Student: The target is an unannotated protein from Actinomycetota, possibly a single domain of it.

Target sequence: MRVVLDTNVFVSAAIQNGASHQIVDHLIRDNSDELVICYEILSELRDVLVSRPRLRKWISLDDAELYVEMIQLRFNFVPNPTDIIPISRDSDDDFILALAQRERADYVVSGDKDLLVLQIPELSIVTPAEFVTILKRNS

Starting minibinder sequence: NSFISSMSYSEKKALAAELEKEIKKVVAILVELYYELAKIPKDSEEAKKILAEIRVYKEELQKLKAEEAEVLRQIAEIEAQ

Predicted complex (target, then binder):
């Protein structure tokens, strides 16, 4: 399966042992499914985990930097999407959709209700919990 | 006079496949080192040893990726002819 993860899925995976953690750990350890990611998503992840102080209670700066380094070294990155068509209420959501559609992803994993309500042909938008269920069926 | 430049198209393809296999091995090692590091205090002597190993494998990964990029670039040149 080809899957796009919302930045918040990476953030949740870094600070909590939950569905998001299981998904990112699966993608890191197993080559059977493909993460679709671009440098803009990595940059946003670094900004949230490393540059902003909000998460220091849940993850130290050193651990945040190591996590971002691990993501950068583990995955291959595609070009940032261009010519983004606004189809949601949020331009950040439009960015994720543009990436997923250009790269022909099978799934977008997000907890964002503005994304989850969209019905887009050939693309399934699911929560982290739903995607964990999907991974278990296909294993 | 690059060693890669003297290779045939089929030899370049084989080298690219071998490099990808080696890159996956080095990345798997690095992933395990990052996971081990996450479990321990970062100011410990154990953490310093793991960080030193990470540095060594990151240098190896960089060399493998540079070689892969060069052989892939040469493959693309041949395929564009």
């Amino acid at each position: 399966m080809r899957v796009v993860l919302d930045t918040n899925v990476f953030v949740s995976a870094a600070i909590q042992n939950g569905a998001s953690h299981q998904i990112v750990d699966h993608l890191i350890r197993d080559n059977s499914d493909e993460l679709v990611i671009c440098y803009e998503i990595l940059s946003e992840l670094r900004d949230v985990l490393v540059s902003r102080p909000r998460l220091r209670k849940w993850i130290s700066l050193d651990d945040a930097e190591l996590y971002v380094e691990m993501i950068q070294l583990r995955f291959n990155f595609v070009p940032n999407p261009t010519d983004i068509i606004p189809i949601s209420r949020d331009s950040d959501d439009d960015f994720i959709l543009a990436l997923a559609q250009r790269e022909r992803a099978d799934y977008v994993v997000s907890g964002d209700k503005d994304l989850l309500v969209l019905q887009i042909p050939e693309l399934s938008i699911v929560t982290p919990a739903e995607f964990v269920t999907i991974l278990k069926r296909n294993s | 006079n690059s060693f890669i430049s003297s290779m045939s198209y089929s030899e370049k393809k084989a080298l690219a496949a071998e490099l990808e296999k080696e890159i996956k091995k080095v990345v798997a090692i690095l992933v395990e080192l990052y996971y081990e590091l996450a479990k321990i205090p970062k100011d410990s002597e154990e953490a310093k040893k793991i960080l030193a190993e990470i540095r060594v494998y990151k240098e190896e990964l960089q060399k493998l990726k540079a070689e892969e990029a060069e052989v892939l670039r040469q493959i693309a040149e041949i395929e564009a002819q």

Tutor: All the structures and effects on binding discussed here are computed, not measured.

Student: What happens when the binder's lysine 24 goes to leucine and glutamate 46 to arginine?

Tutor: Affinity is expected to stay about the same. Position 24, in the second helix, only grazes target Asn31 with either side chain, and position 46, in the third helix, has no lasting contact before or after. The starting design remains the current lead.

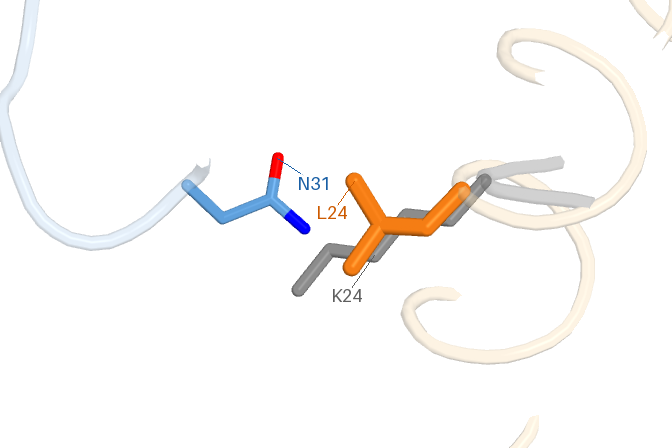
Lysine 24 to leucine near target Asn31, with the old side chain in gray, the new one in orange and the target in blue. Only one of the repeated predictions is pictured each time, with dashes for its possible hydrogen bonds; only those that persist from model to model count as bonds in the text.

Student: And lysine 24 to leucine with leucine 33 to tyrosine and glutamate 68 to arginine?

Tutor: This candidate is expected to reduce affinity and is dropped. No reliable binding arrangement emerges. Neither Leu33 in the second helix nor Glu68 in the third has a stable target contact in the current lead, so the contacts don't explain the loss.

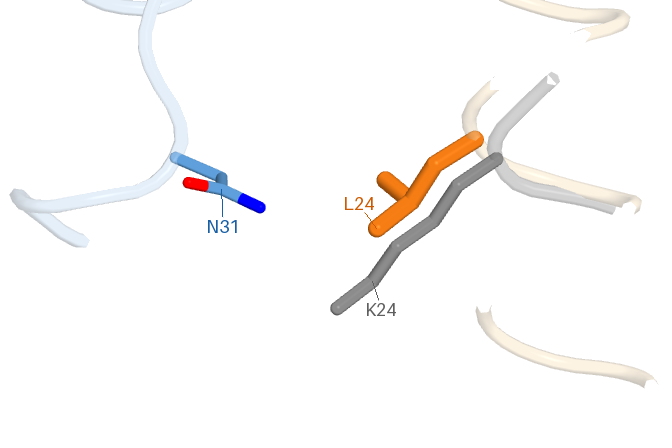
Lysine 24 to leucine, shown with target Asn31.

Student: What about glutamate 20 to glutamine, lysine 24 to leucine and valine 27 to alanine?

Tutor: Together they are expected to enhance affinity, making this the current lead. All lie in the second helix. Gln20 now brushes target Asn31, and Leu24 rests against target Asp30 and Asn31. Val27 sat against target Leu73 and Arg74, whereas Ala27 only skims Ile28, Met70 and Arg74. The binder shifts, bringing its Tyr35 against target His21. The smaller alanine may allow that move, but no mutation can be credited alone.

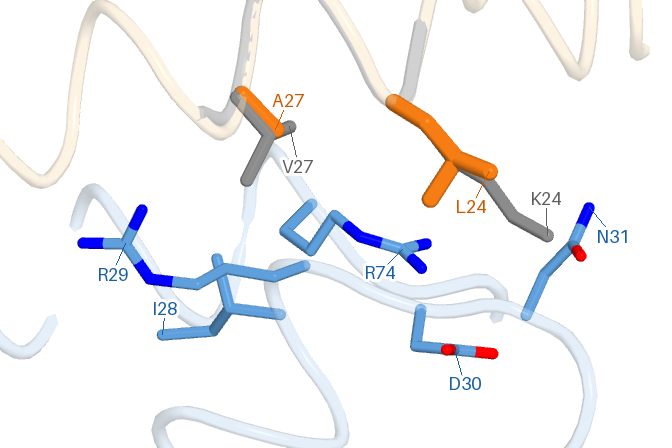
Lysine 24 to leucine and valine 27 to alanine near target Ile28, Asp30, Asn31 and Arg74, with the old binder laid onto the new pose.

Student: From there, how do leucine 24 to phenylalanine, alanine 27 to glycine and leucine 37 to arginine fare?

Tutor: A large reduction in affinity is expected, so none is kept. With no dependable pose, the new contacts are unknown. Glycine may loosen the second helix, phenylalanine may crowd target Asp30 and Asn31, and arginine puts a charge where leucine grazed the nonpolar target Leu66.

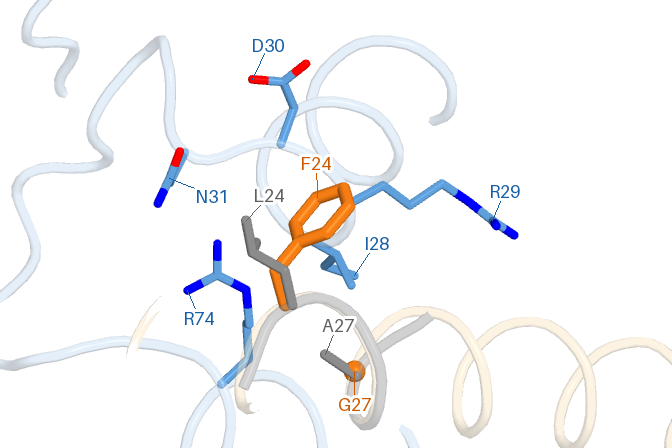
Leucine 24 to phenylalanine and alanine 27 to glycine near target Ile28, Asp30, Asn31 and Arg74, with the candidate laid onto the earlier pose.

Student: What does leucine 61 to isoleucine do?

Tutor: It is expected to reduce affinity, so leucine stays. Both side chains reach from the third helix to target Leu73, but isoleucine branches closer to the backbone. That may disturb the fit: although some contacts form elsewhere, binder Leu24 loses target Asp30 and binder Tyr35 loses target His21.

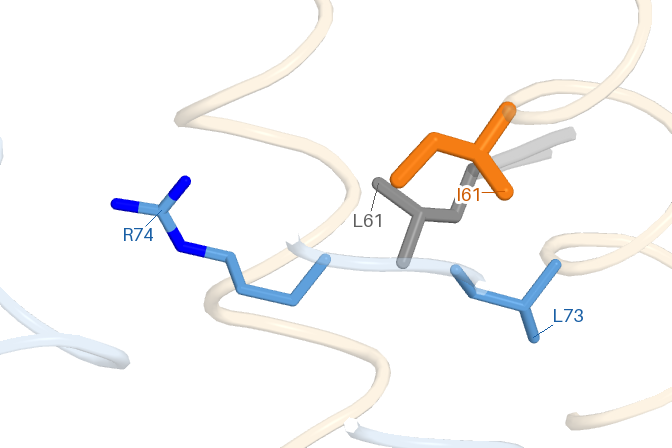
Leucine 61 to isoleucine beside target Leu73 and Arg74.

Student: And tyrosine 34 to tryptophan?

Tutor: This mutation is expected to enhance affinity and joins the current lead. From the second helix, tyrosine lay against target Leu66 and Met70. Tryptophan keeps Leu66, reaches Ala14, Ile59 and Tyr67, and hydrogen-bonds to the backbone of Asp63. Its larger ring probably fills this mostly nonpolar patch better, while its NH offers a hydrogen-bond donor.

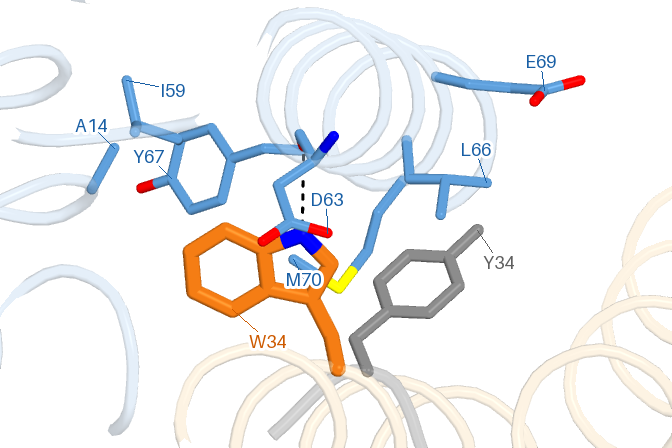
Tyrosine 34 to tryptophan among target Ala14, Ile59, Asp63, Leu66, Tyr67 and Met70.

Student: What about alanine 38 to arginine with isoleucine 54 to leucine?

Tutor: The pair is expected to enhance affinity greatly, and both are carried forward. Ala38, a helical turn beyond Trp34, scarcely reached target Asp63. Arginine forms a salt bridge with it, lies against target Ile59 and hydrogen-bonds to the backbone of target Ala14 and Trp58. A long, positive hydrogen-bond donor suits such a site. In the third helix, Leu54 touches target Leu66 less than isoleucine did. Arginine therefore seems the likelier contributor, though it isn't tested alone.

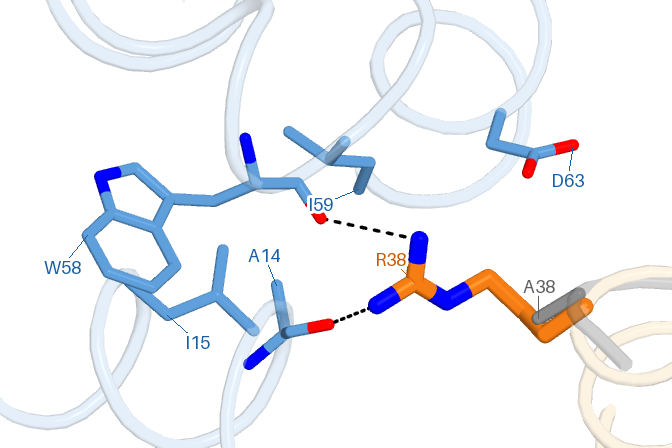
Alanine 38 to arginine with target Ala14, Trp58, Ile59 and Asp63.

Student: How does tyrosine 35 to phenylalanine compare?

Tutor: Affinity is expected to fall sharply, so tyrosine is retained. The ring on the second helix still meets target His21, but without its hydroxyl it cannot hydrogen-bond to target Asp25. Neighboring Trp34 also loses some packing, which suggests that this bond helps seat the helix.

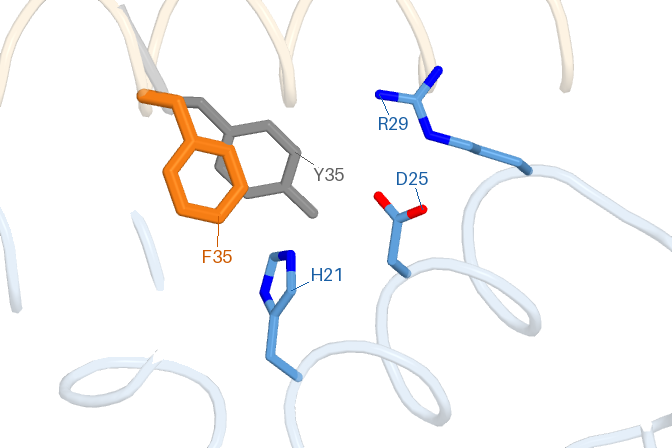
Tyrosine 35 to phenylalanine near target His21, Asp25 and Arg29.

Student: And alanine 28 to tyrosine?

Tutor: It is expected to reduce affinity greatly and is discarded. Alanine, in the second helix, just grazes target Arg29, while tyrosine lies against it and makes a hydrogen bond. However, binder Glu32 loses its packing against Arg29, and binder Trp34 loses packing against target Ile59 and Asp63. The bulky ring seems to gain a local contact at the expense of the wider fit.

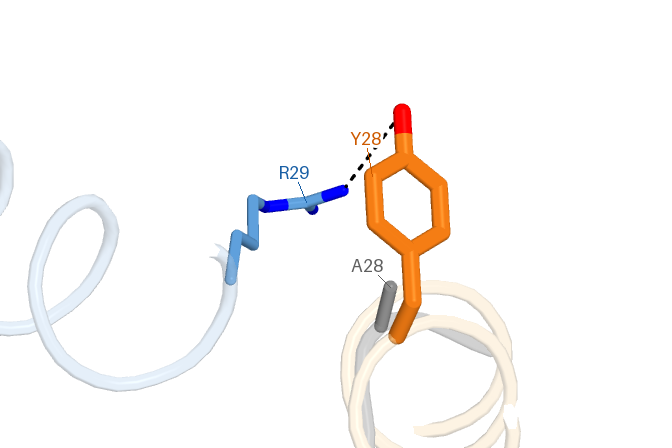
Alanine 28 to tyrosine beside target Arg29.

Student: What happens with leucine 24 to methionine and arginine 38 to tyrosine?

Tutor: A steep drop in affinity is expected, and the current lead stands. Met24 keeps target Asn31 and trades Asp30 for Arg74. Tyr38 makes only glancing contact with target Ala14 and Asp63, without arginine's salt bridge or backbone hydrogen bonds. That is the likelier cause, and it suggests that size alone is not enough at 38.

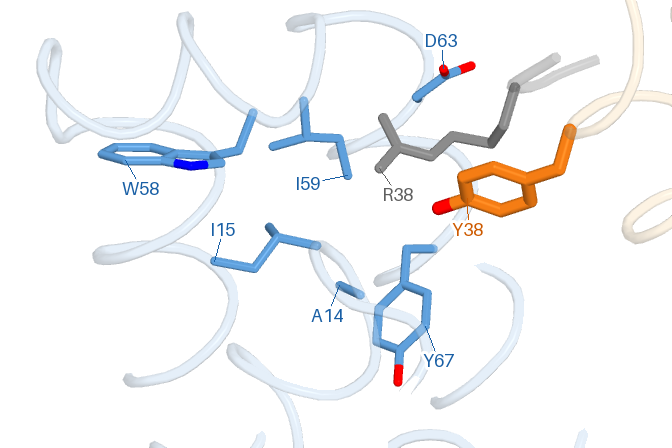
Arginine 38 to tyrosine with target Ala14, Trp58, Ile59 and Asp63.

Student: What about alanine 28 to serine?

Tutor: It is expected to leave affinity essentially unchanged, so alanine stays. Serine, like alanine, only brushes target Arg29. Taken with the tyrosine candidate, this suggests the position suits small side chains.

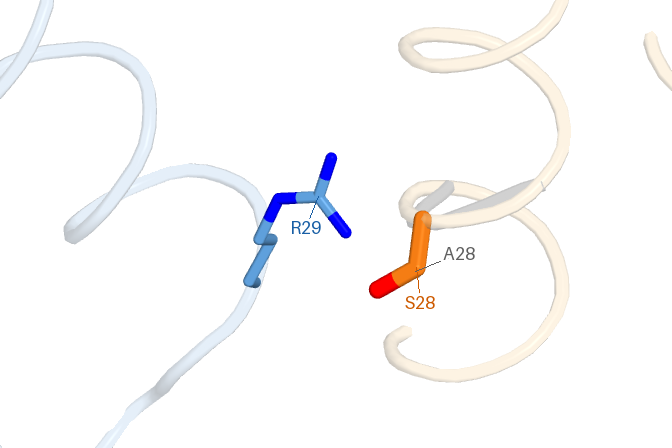
Alanine 28 to serine beside target Arg29.

Student: And lysine 42 to serine with glutamine 62 to glutamate?

Tutor: Little change in affinity is expected, and neither is adopted. Ser42, in a loop, gives up lysine's salt bridge to target Asp63. Glu62, in the third helix, leans on target Leu73 as glutamine did. The loop's salt bridge appears dispensable, perhaps because binder Arg38 already pairs with Asp63.

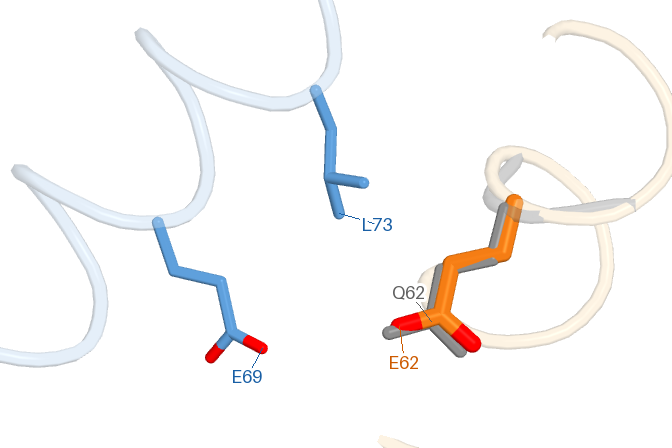
Glutamine 62 to glutamate near target Glu69 and Leu73.

Student: How do leucine 30 to isoleucine, glutamate 32 to lysine and tyrosine 35 to leucine fare?

Tutor: This candidate is expected to reduce affinity substantially and is set aside. Along the second helix, Ile30 keeps target Met70 and adds Leu73. But Lys32 loses glutamate's salt bridge to target Arg29, and Leu35 abandons target His21 and Asp25 for Ile28 and Arg29. The binder shifts, pulling its Leu24 off the target's loop. Losing those polar links probably outweighs the new packing.

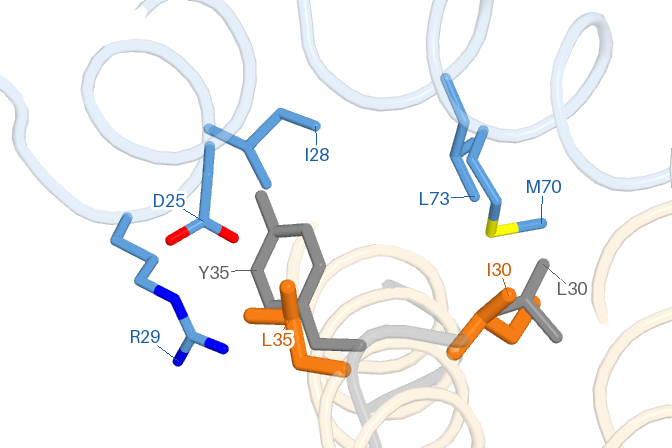
Tyrosine 35 to leucine and leucine 30 to isoleucine near target Asp25, Ile28, Arg29, Met70 and Leu73, with the old binder laid onto the new pose.

Student: What about glutamate 32 to arginine with leucine 61 to alanine?

Tutor: Here affinity is expected to drop greatly, so neither is kept. Arg32 hardly contacts target Arg29, and an attraction becomes a potential repulsion. Ala61 still meets target Leu73, but with less nonpolar surface. Binder Tyr35 also switches its hydrogen bond from target Asp25 to His21. Either mutation could be responsible.

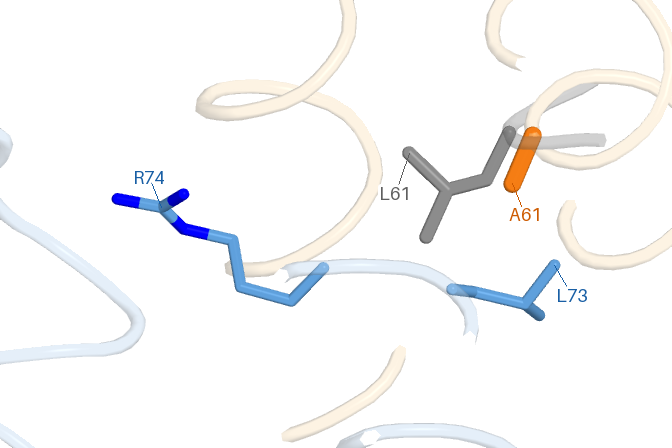
Leucine 61 to alanine beside target Leu73 and Arg74.

Student: And leucine 24 to aspartate, tryptophan 34 to tyrosine and arginine 38 to alanine?

Tutor: They are expected to reduce affinity by a wide margin, and the current lead holds. Asp24 replaces leucine's packing with a hydrogen bond to target Asn31. In a shifted pose, Tyr34 keeps target Leu66 and Met70 and hydrogen-bonds to Glu69, but leaves Ala14, Ile59 and Tyr67. Ala38 has no lasting contact. The result fits the idea that Trp34 and Arg38 anchor this end of the helix.

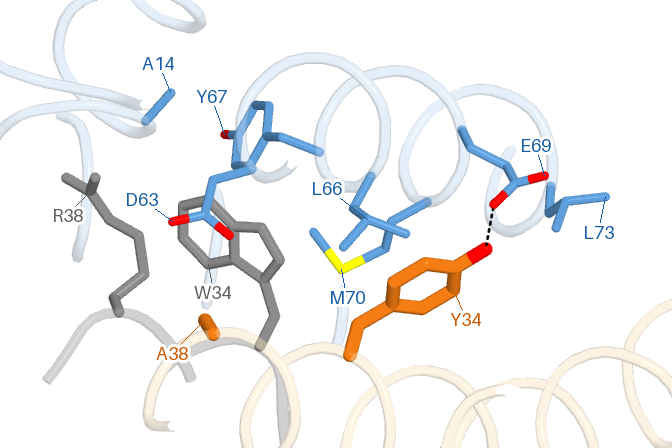
Tryptophan 34 to tyrosine and arginine 38 to alanine with target Ala14, Asp63, Leu66, Tyr67, Glu69 and Met70.

Student: What does lysine 58 to glutamate do?

Tutor: Affinity is expected to hold roughly steady, and lysine stays. This third-helix position still touches target Leu73, but its salt bridge with target Glu69 becomes a meeting of like charges. Binder Arg55 pairs with Glu69 instead, which may compensate. Binder Arg38 also loses its salt bridge to target Asp63, hinting that its other contacts matter more.

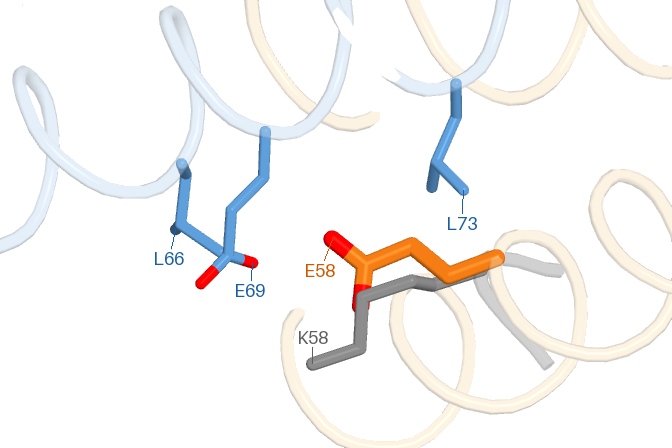
Lysine 58 to glutamate near target Leu66, Glu69 and Leu73.

Student: What about tyrosine 35 to phenylalanine, leucine 37 to histidine and leucine 51 to serine?

Tutor: The combination is expected to reduce affinity and is not kept. Phe35 lies against target His21 and Asp25, again without the hydrogen bond. His37 turns leucine's faint contact with target Asp63 into a hydrogen bond, while Ser51, in the third helix, loses a light touch on target Leu66. The predicted penalty is smaller than with Phe35 alone, so the other mutations may partly offset it.

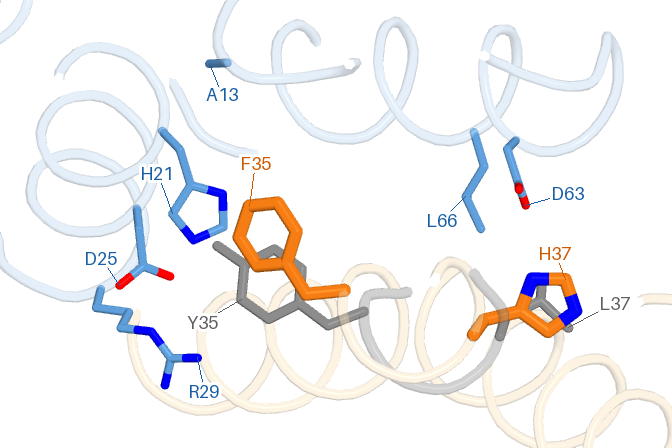
Tyrosine 35 to phenylalanine and leucine 37 to histidine with target His21, Asp25, Asp63 and Leu66.

Student: And alanine 27 to glutamine, glutamate 32 to tryptophan and glutamate 68 to glutamine?

Tutor: A large reduction in affinity is expected, so these are dropped. The binder adopts a different pose. Trp32 gives up the salt bridge with target Arg29, hydrogen-bonds to Asp25 and spreads over His21, Val24, Ile28, Tyr67 and Met70. Gln27 leaves target Arg74 and just grazes Leu73, and Gln68 loses a faint contact with target Asn76. Extensive packing by one residue apparently cannot replace the earlier arrangement.

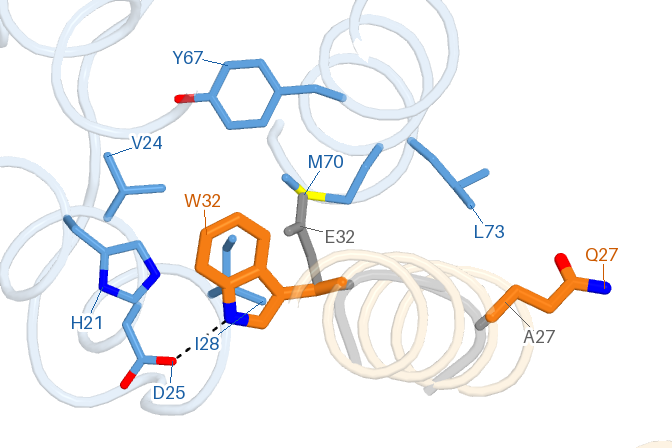
Glutamate 32 to tryptophan and alanine 27 to glutamine near target His21, Asp25, Ile28, Tyr67, Met70 and Leu73, with the old binder laid onto the new pose.

Student: Which design comes out best overall?

Tutor: The current lead, which differs from the start by Gln20, Leu24, Ala27, Trp34, Arg38 and Leu54. Its interface is modelled with confidence, and it is expected to have much higher affinity than the starting design.

Its sequence is: NSFISSMSYSEKKALAAELQKEILKVAAILVELWYELRKIPKDSEEAKKILAELRVYKEELQKLKAEEAEVLRQIAEIEAQ

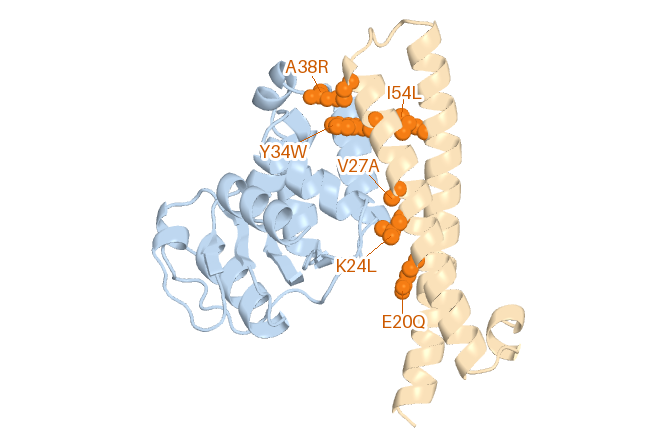
The whole final complex, with the target in pale blue, the binder in pale orange and side chains that differ from the start as orange spheres.

Student: So what does this target want from a binder?

Tutor: The predictions favor an interface carried mainly by the binder's second helix. Position 34 suits tryptophan, reaching into the patch around target Ala14, Ile59, Leu66, Tyr67 and Met70. Position 35 needs tyrosine's hydroxyl for target Asp25. Less directly, they favor arginine at 38, for Asp63 and the nearby target backbone, and glutamate at 32, opposite target Arg29.

Around these, the favored design has leucine at 24 against the target's loop, small side chains at 27 and 28, and nonpolar Leu30 and Val31 against target Met70. On the third helix, leucine is preferred at 61, against target Leu73, while the charges at 58 and 62, and at 42 in the loop, appear flexible.

The predictions argue against bulk at 28, isoleucine at 61, a positive charge at 32, and removing the hydrogen-bonding groups at 35 or 38, even in exchange for new contacts elsewhere.